User: The target is Gp18: MERLIQWLDDQIMYIKEAIEKGSDKRHFITIWEYDHKNLLLVKEYITDYEKLTKDYEKLVKDYEKLTKDNHDVASQNRLLKLEKLELEGRHIYDDMRMKYRANRRKWGARHV

The starting binder is: SKEELLAIARILITVTLHKLAYSISKAREGPEGEHPNDPPPITAEQLQDSLEVIEEVLEMARRA

Predicted starting complex, target first:
Amino acid sequence: MERLIQWLDDQIMYIKEAIEKGSDKRHFITIWEYDHKNLLLVKEYITDYEKLTKDYEKLVKDYEKLTKDNHDVASQNRLLKLEKLELEGRHIYDDMRMKYRANRRKWGARHV
Amino acid sequence: SKEELLAIARILITVTLHKLAYSISKAREGPEGEHPNDPPPITAEQLQDSLEVIEEVLEMARRA
Repeated sequence: MERLIQWLDDQIMYIKEAIEKGSDKRHFITIWEYDHKNLLLVKEYITDYEKLTKDYEKLVKDYEKLTKDNHDVASQNRLLKLEKLELEGRHIYDDMRMKYRANRRKWGARHV
Repeated sequence: SKEELLAIARILITVTLHKLAYSISKAREGPEGEHPNDPPPITAEQLQDSLEVIEEVLEMARRA
């Protein structure tokens, strides 16, 4: 992509200077005006594509971080719930709750 | 998309062919065709660079 953008910039500059200097080759001026327009469209497309790709990569990174943070918060909430139960005088009874984790996970482990 | 990359490749090829056609026309005119505002003709190095850039776009299109 970088090489293509540099090539486009070089061609756009060449054509722009040719048009602005007023070359006596009038049939090429018309051709160059058309080429100039098309090269600007290609550059715009590639630039938008690179921005979209960069934004997508950032979104993926942010999603991965959010997923990790959510998992960490859910883990912290389970630890806090266990600590609260211990403070309320819970003892061996909490071990029974671990036996039905499949059912209790719907309630206690589903997190916040 | 594949279609968009092929359209880009056509534009790059067309622009390159126009520059080559200009350069040939310029060479055929000789000294009498020299004008102070005429842009320089394409060099062999520039043509090779253009062909390599076009091939890169075509390769991207093949993978799309």

All structures and outcomes here are computational predictions about the interface, not measurements.

The first mutant has V15N and V57F. V15, in the binder's first helix, packs against target D35 and L39; V57, in its second, against target L4. Is it predicted to bind better?

Advisor: No, predicted far worse than the start, which remains the incumbent. No reliable pose emerges. Polar asparagine may suit the greasy L39 poorly, or phenylalanine may crowd L4.

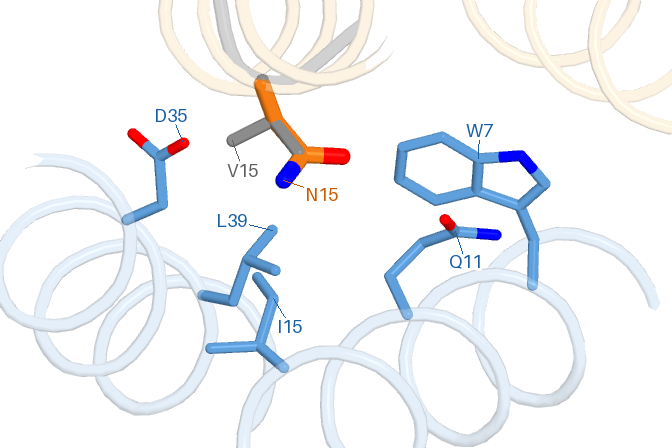
V15N laid onto the starting pose near target D35 and L39, with the old side chain gray, the new orange and target residues blue. Only one of the repeated predictions is pictured each time, with dashes for its possible hydrogen bonds; the discussion ignores those that don't recur across predictions.

User: I'm thinking about A21W with P40W. A21 grazes target F28, while loop residue P40 rests on target Y14 and hydrogen-bonds to it through the backbone. Worth it?

Advisor: Probably not; binding is predicted to fall. W21 packs on F28 and W40 on target Y14, I15, A18 and W32, but the backbone bond goes, as does binder N37's hold on target K21. Extra bulk may displace the loop.

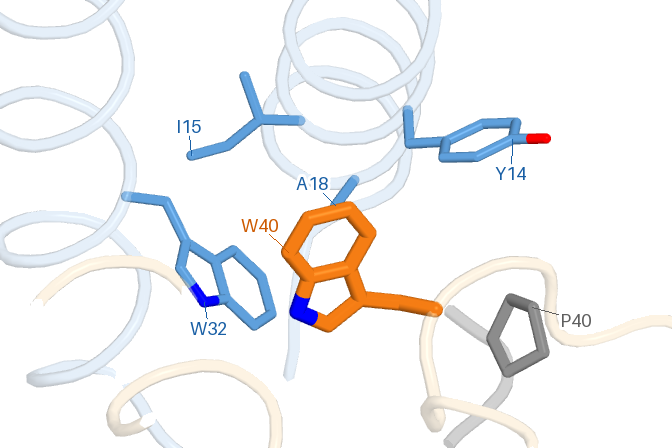
P40W with target Y14, I15, A18 and W32.

User: K19G, D38E and S50N: gain, loss, or wash? K19 contacts target Q11 and Y14, D38 bonds to target S23 and K25, and S50 hydrogen-bonds to target W7.

Advisor: A large predicted loss, with no dependable pose. Glycine removes a contacting side chain and may weaken the helix, but all three sites change together.

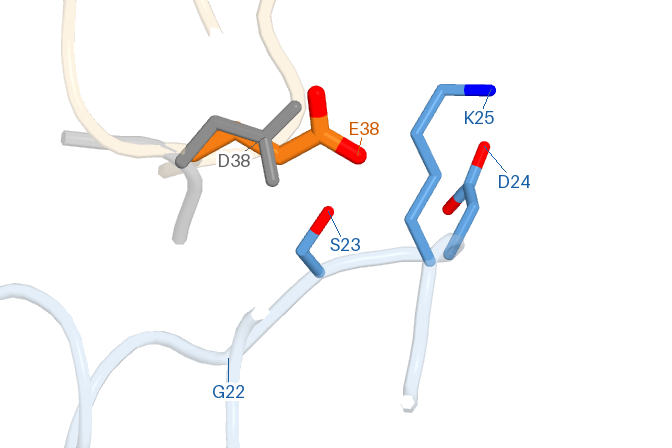
D38E with target S23, D24 and K25.

User: Report the expected outcome of K19R with S25Q. K19 hydrogen-bonds to target Q11 and lies against Y14; S25 only brushes target F28.

Advisor: Likely improved, making this the incumbent. R19 keeps lysine's contacts, Q25 hydrogen-bonds to target H27, and binder H35 gains a bond to target D24. Glutamine's longer reach plausibly helps, though neither substitution is isolated.

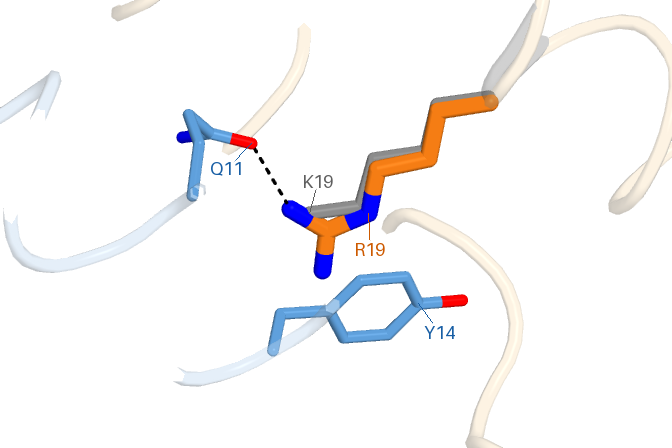
K19R with target Q11 and Y14.

User: L17 has no lasting target contact, and K26 sits near the target's likewise positive K25. Is the L17N, K26I mutant predicted to bind better?

Advisor: Yes, predicted better, and both carry forward. N17 stays off the target, I26 just skims K25, and binder D38 now packs against that lysine. Relief of charge repulsion is the likeliest reason.

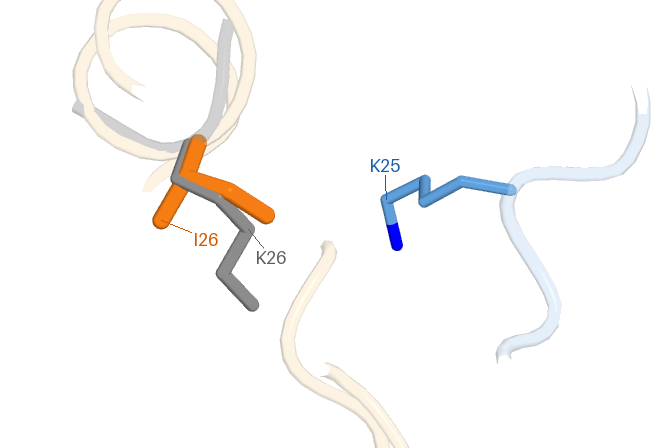
K26I with target K25.

User: Are H18N and P40Q worth it? H18 packs against target I31 and D35 and hydrogen-bonds to D35; P40 leans on target Y14.

Advisor: Probably not; predicted binding drops. The hydrogen bonds survive, but N18 no longer packs on D35, nor Q40 on Y14. Both rings seem to supply a fit that these amides lack.

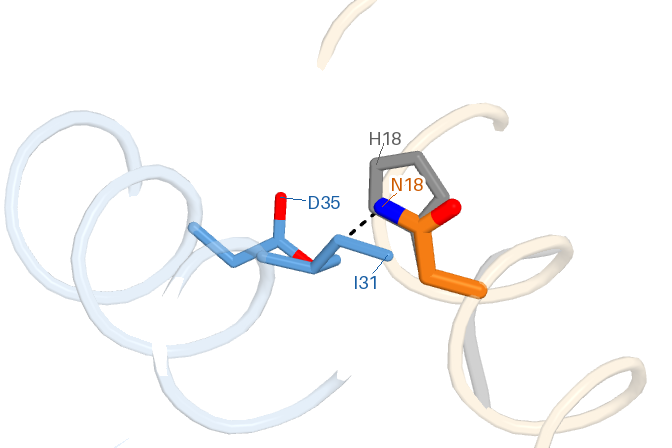
H18N with target I31 and D35.

User: A quick check on I11N with E29W, where I11 packs against target N38 and V42, and E29 forms a salt bridge with target K25. Gain, loss, or wash?

Advisor: A heavy predicted loss, leaving the placement uncertain. Giving up either the hydrophobic contact or the charge pair could explain it.

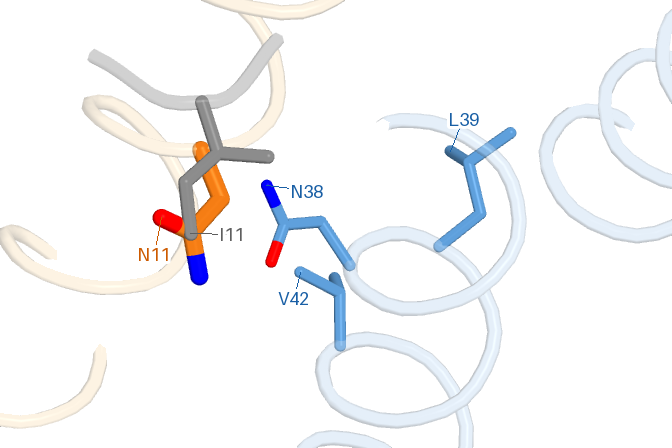
I11N with target N38, L39 and V42.

User: What is expected from pairing V15N with P40W? V15 sits against target D35 and L39, and P40 against target Y14.

Advisor: Likely far weaker than the incumbent, with no trustworthy pose. The earlier P40W mutant keeps a pose and neither V15N mutant does, which casts suspicion on asparagine at 15.

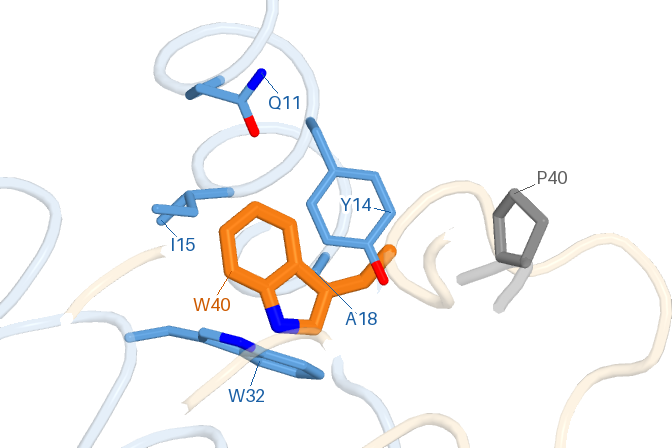
P40W laid onto the incumbent's pose near target Y14, I15 and W32.

User: Is a mutant with L12V, R19F and H35S predicted to bind better? L12 touches target W7, R19 target Q11 and Y14, and H35 target D24.

Advisor: No, predicted worse. V12 still meets W7, and F19 packs on target Y14, I15 and W32, but the hydrogen bonds to Q11 and from position 35 to D24 vanish. Added hydrophobic contact apparently does not repay them.

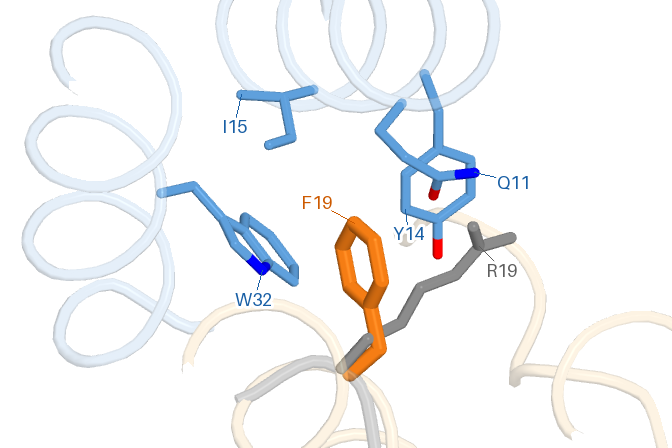
R19F with target Q11, Y14, I15 and W32.

User: I'm considering S50I with V53G. S50 hydrogen-bonds to target W7, and V53 nestles against target R3, L4 and W7. Worth it?

Advisor: Probably not; binding is predicted to fall sharply, and the pose becomes uncertain. Isoleucine has no hydroxyl to bond with, and glycine probably leaves a hollow and loosens the helix.

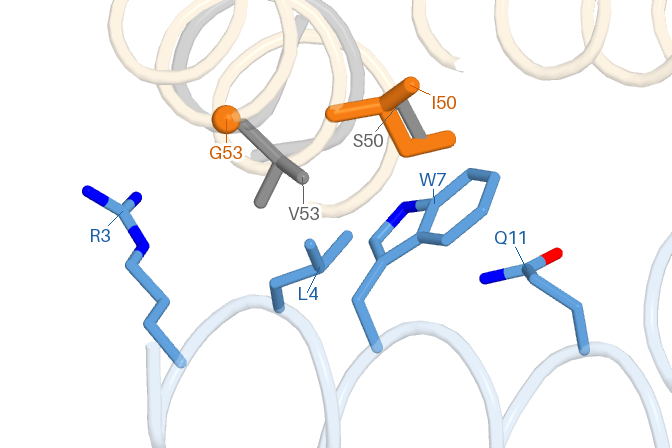
V53G and S50I laid onto the incumbent's pose near target R3, L4 and W7.

User: S1M, L5F and Q48R: gain, loss, or wash? S1 grazes target Y45, while L5 and Q48 make no consistent target contact.

Advisor: A predicted gain, and the new incumbent. M1 and F5 both pack on target Y49, and binder I8 reaches target I46, although binder E4 loses its hydrogen bond to Y45. R48 stays clear. Covering the tyrosine with larger hydrophobic side chains probably helps.

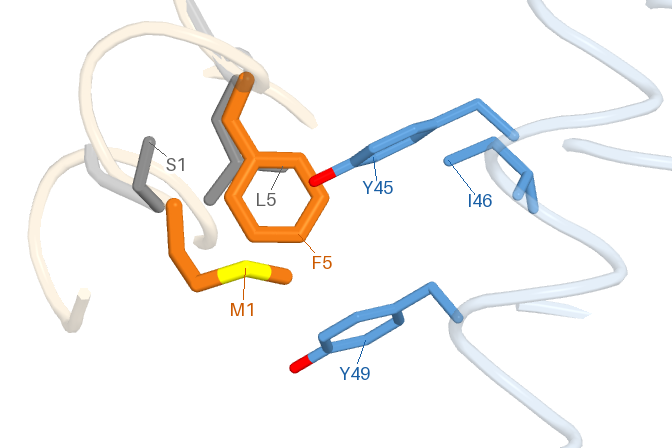
S1M and L5F with target Y45, I46 and Y49.

User: Give the expected outcome of L12M, G33A and V53I. L12 meets target W7, G33's backbone bonds to target K25, and V53 contacts target R3, L4 and W7.

Advisor: Likely comparable, so the incumbent stays. M12 adds L4 and I53 keeps valine's partners, but the backbone bond at 33 and binder D49's salt bridge to R3 go. Gains and losses may cancel.

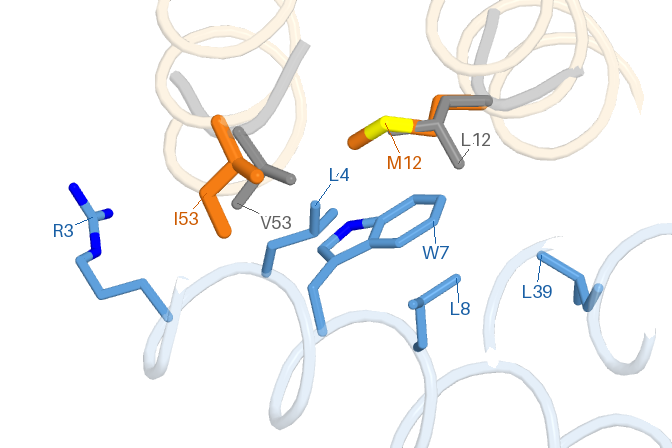
V53I and L12M with target R3, L4 and W7.

User: L12 packs on target W7, and H18 on target I31 and D35. Is L12N with H18V predicted to bind better?

Advisor: No, predicted much worse, without a credible pose. Asparagine puts a polar group against tryptophan, and valine cannot hydrogen-bond to D35; either could be responsible.

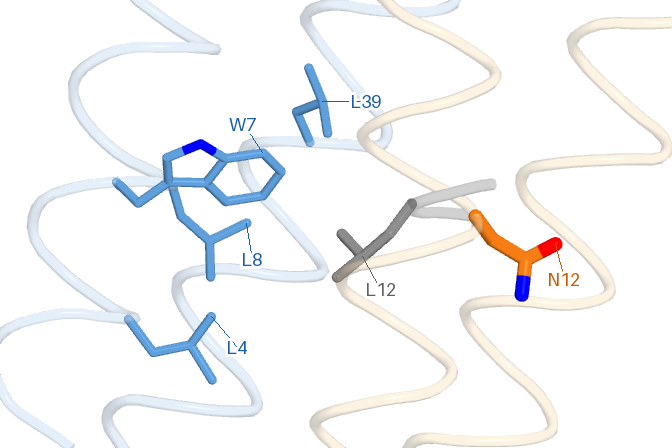
L12N with target L4, W7 and L8.

User: Would D38E, S50Q and V53M be worth it? D38 grips the target's S23–K25 loop, S50 bonds to target W7, and V53 packs beside it.

Advisor: Probably not; a steep fall is predicted. E38 loses the K25 salt bridge and sits near the target's negative D24. Q50 touches W7 without the hydrogen bond, while M53 keeps valine's partners. The longer polar side chains seem to overshoot.

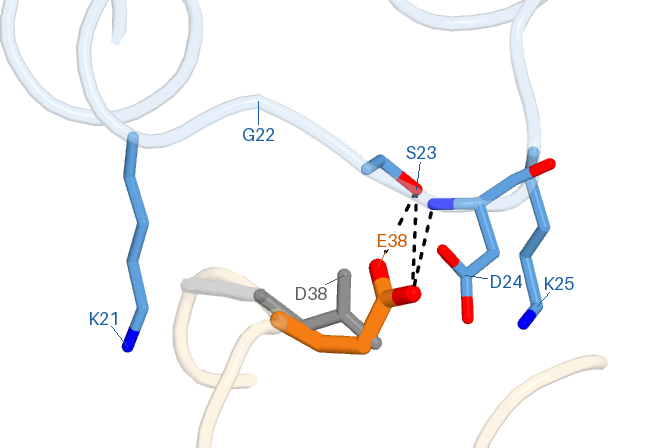
D38E with target K21, S23, D24 and K25.

User: Gain, loss, or wash for A21K, Y22H and E52Y? A21 now packs on target F28, Y22 on target K25, F28 and W32, and E52 pairs with target R3.

Advisor: A predicted loss. Binder K21 still touches F28, but H22 misses K25, and both E52's and D49's salt bridges to R3 disappear. Weaker charge pairing and the smaller ring may both contribute.

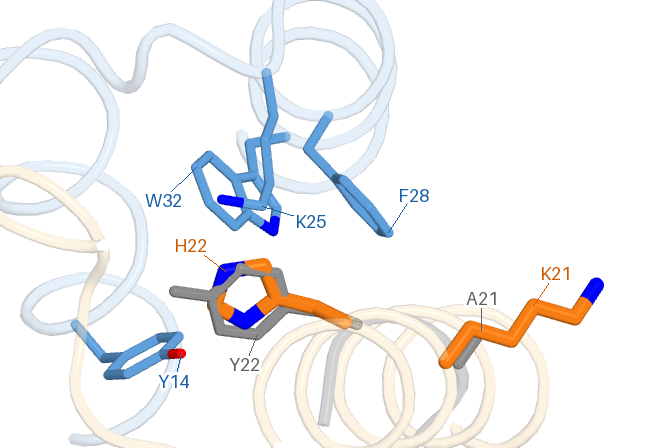
Y22H and A21K with target K25, F28 and W32.

User: What is the expected outcome of L12V with E56D? L12 lies on target W7, and E56 now only brushes target R3.

Advisor: Likely severely impaired, with no settled pose. Both side chains shorten, but the earlier L12V mutant still reaches W7, so the contacts don't explain so large a drop.

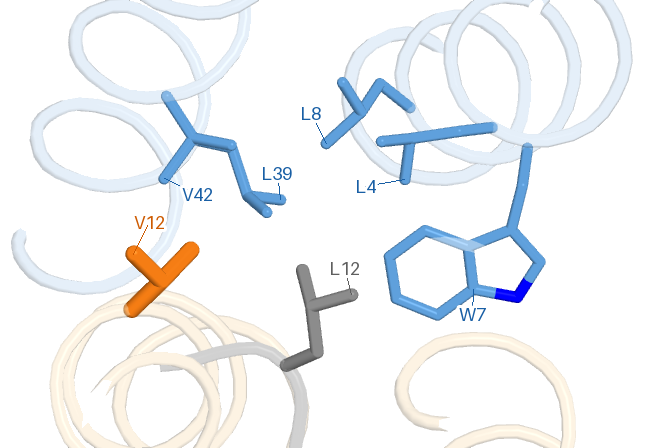
L12V laid onto the incumbent's pose near target L4, W7 and L39.

User: Q25 hydrogen-bonds to target H27, and D49 forms a salt bridge with target R3. Is Q25E with D49N predicted to bind better?

Advisor: No, predicted comparable, and the incumbent stands. E25 keeps the H27 bond, while N49 only skims R3 and W7. That salt bridge looks dispensable, perhaps because binder E52 also pairs with R3.

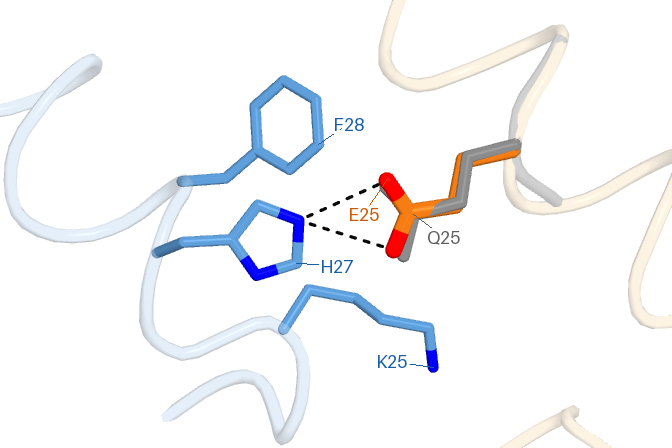
Q25E with target K25, H27 and F28.

User: Which design is best overall, and what does this target want?

Advisor: The incumbent, carrying S1M, L5F, L17N, K19R, S25Q, K26I and Q48R, has a confidently modelled interface and is predicted to bind far better than the start: MKEEFLAIARILITVTNHRLAYSIQIAREGPEGEHPNDPPPITAEQLRDSLEVIEEVLEMARRA

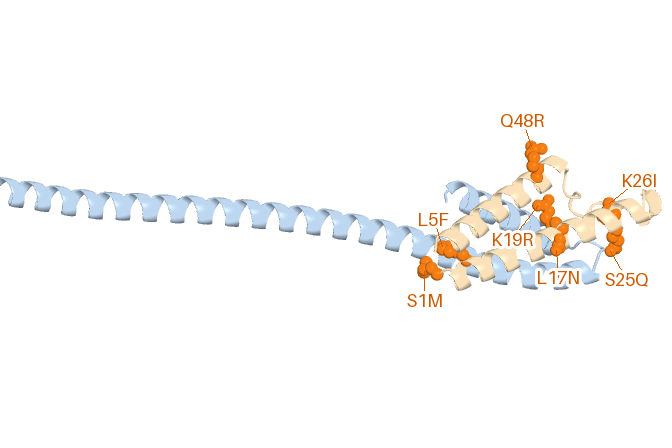
The final complex, with the target pale blue, the binder pale orange and side chains changed from the start as orange spheres.

Since substitutions come in groups, preferences at single positions are inferences. The predictions favor hydrophobic side chains along the binder's first helix: M1 and F5 on target Y49, I8 and I11 around target V42, leucine or methionine at 12 on target W7, and V15 on target L39. Further along, they favor H18 bonding to target D35, a long hydrogen-bond donor at 19 for target Q11, Y22 against target F28 and W32, and glutamine or glutamate at 25 for target H27.

Around target K25, they favor the binder's acidic E29 and D38 and an uncharged residue at 26, with P40 holding the loop against target Y14. In the second helix, they favor small S50 bonding to target W7, valine or isoleucine at 53, and acidic E52 by target R3.

They disfavor asparagine at the hydrophobic positions 11, 12 and 15, glycine at helical contact sites, lengthening D38 or S50, and trading hydrogen bonds for bulk.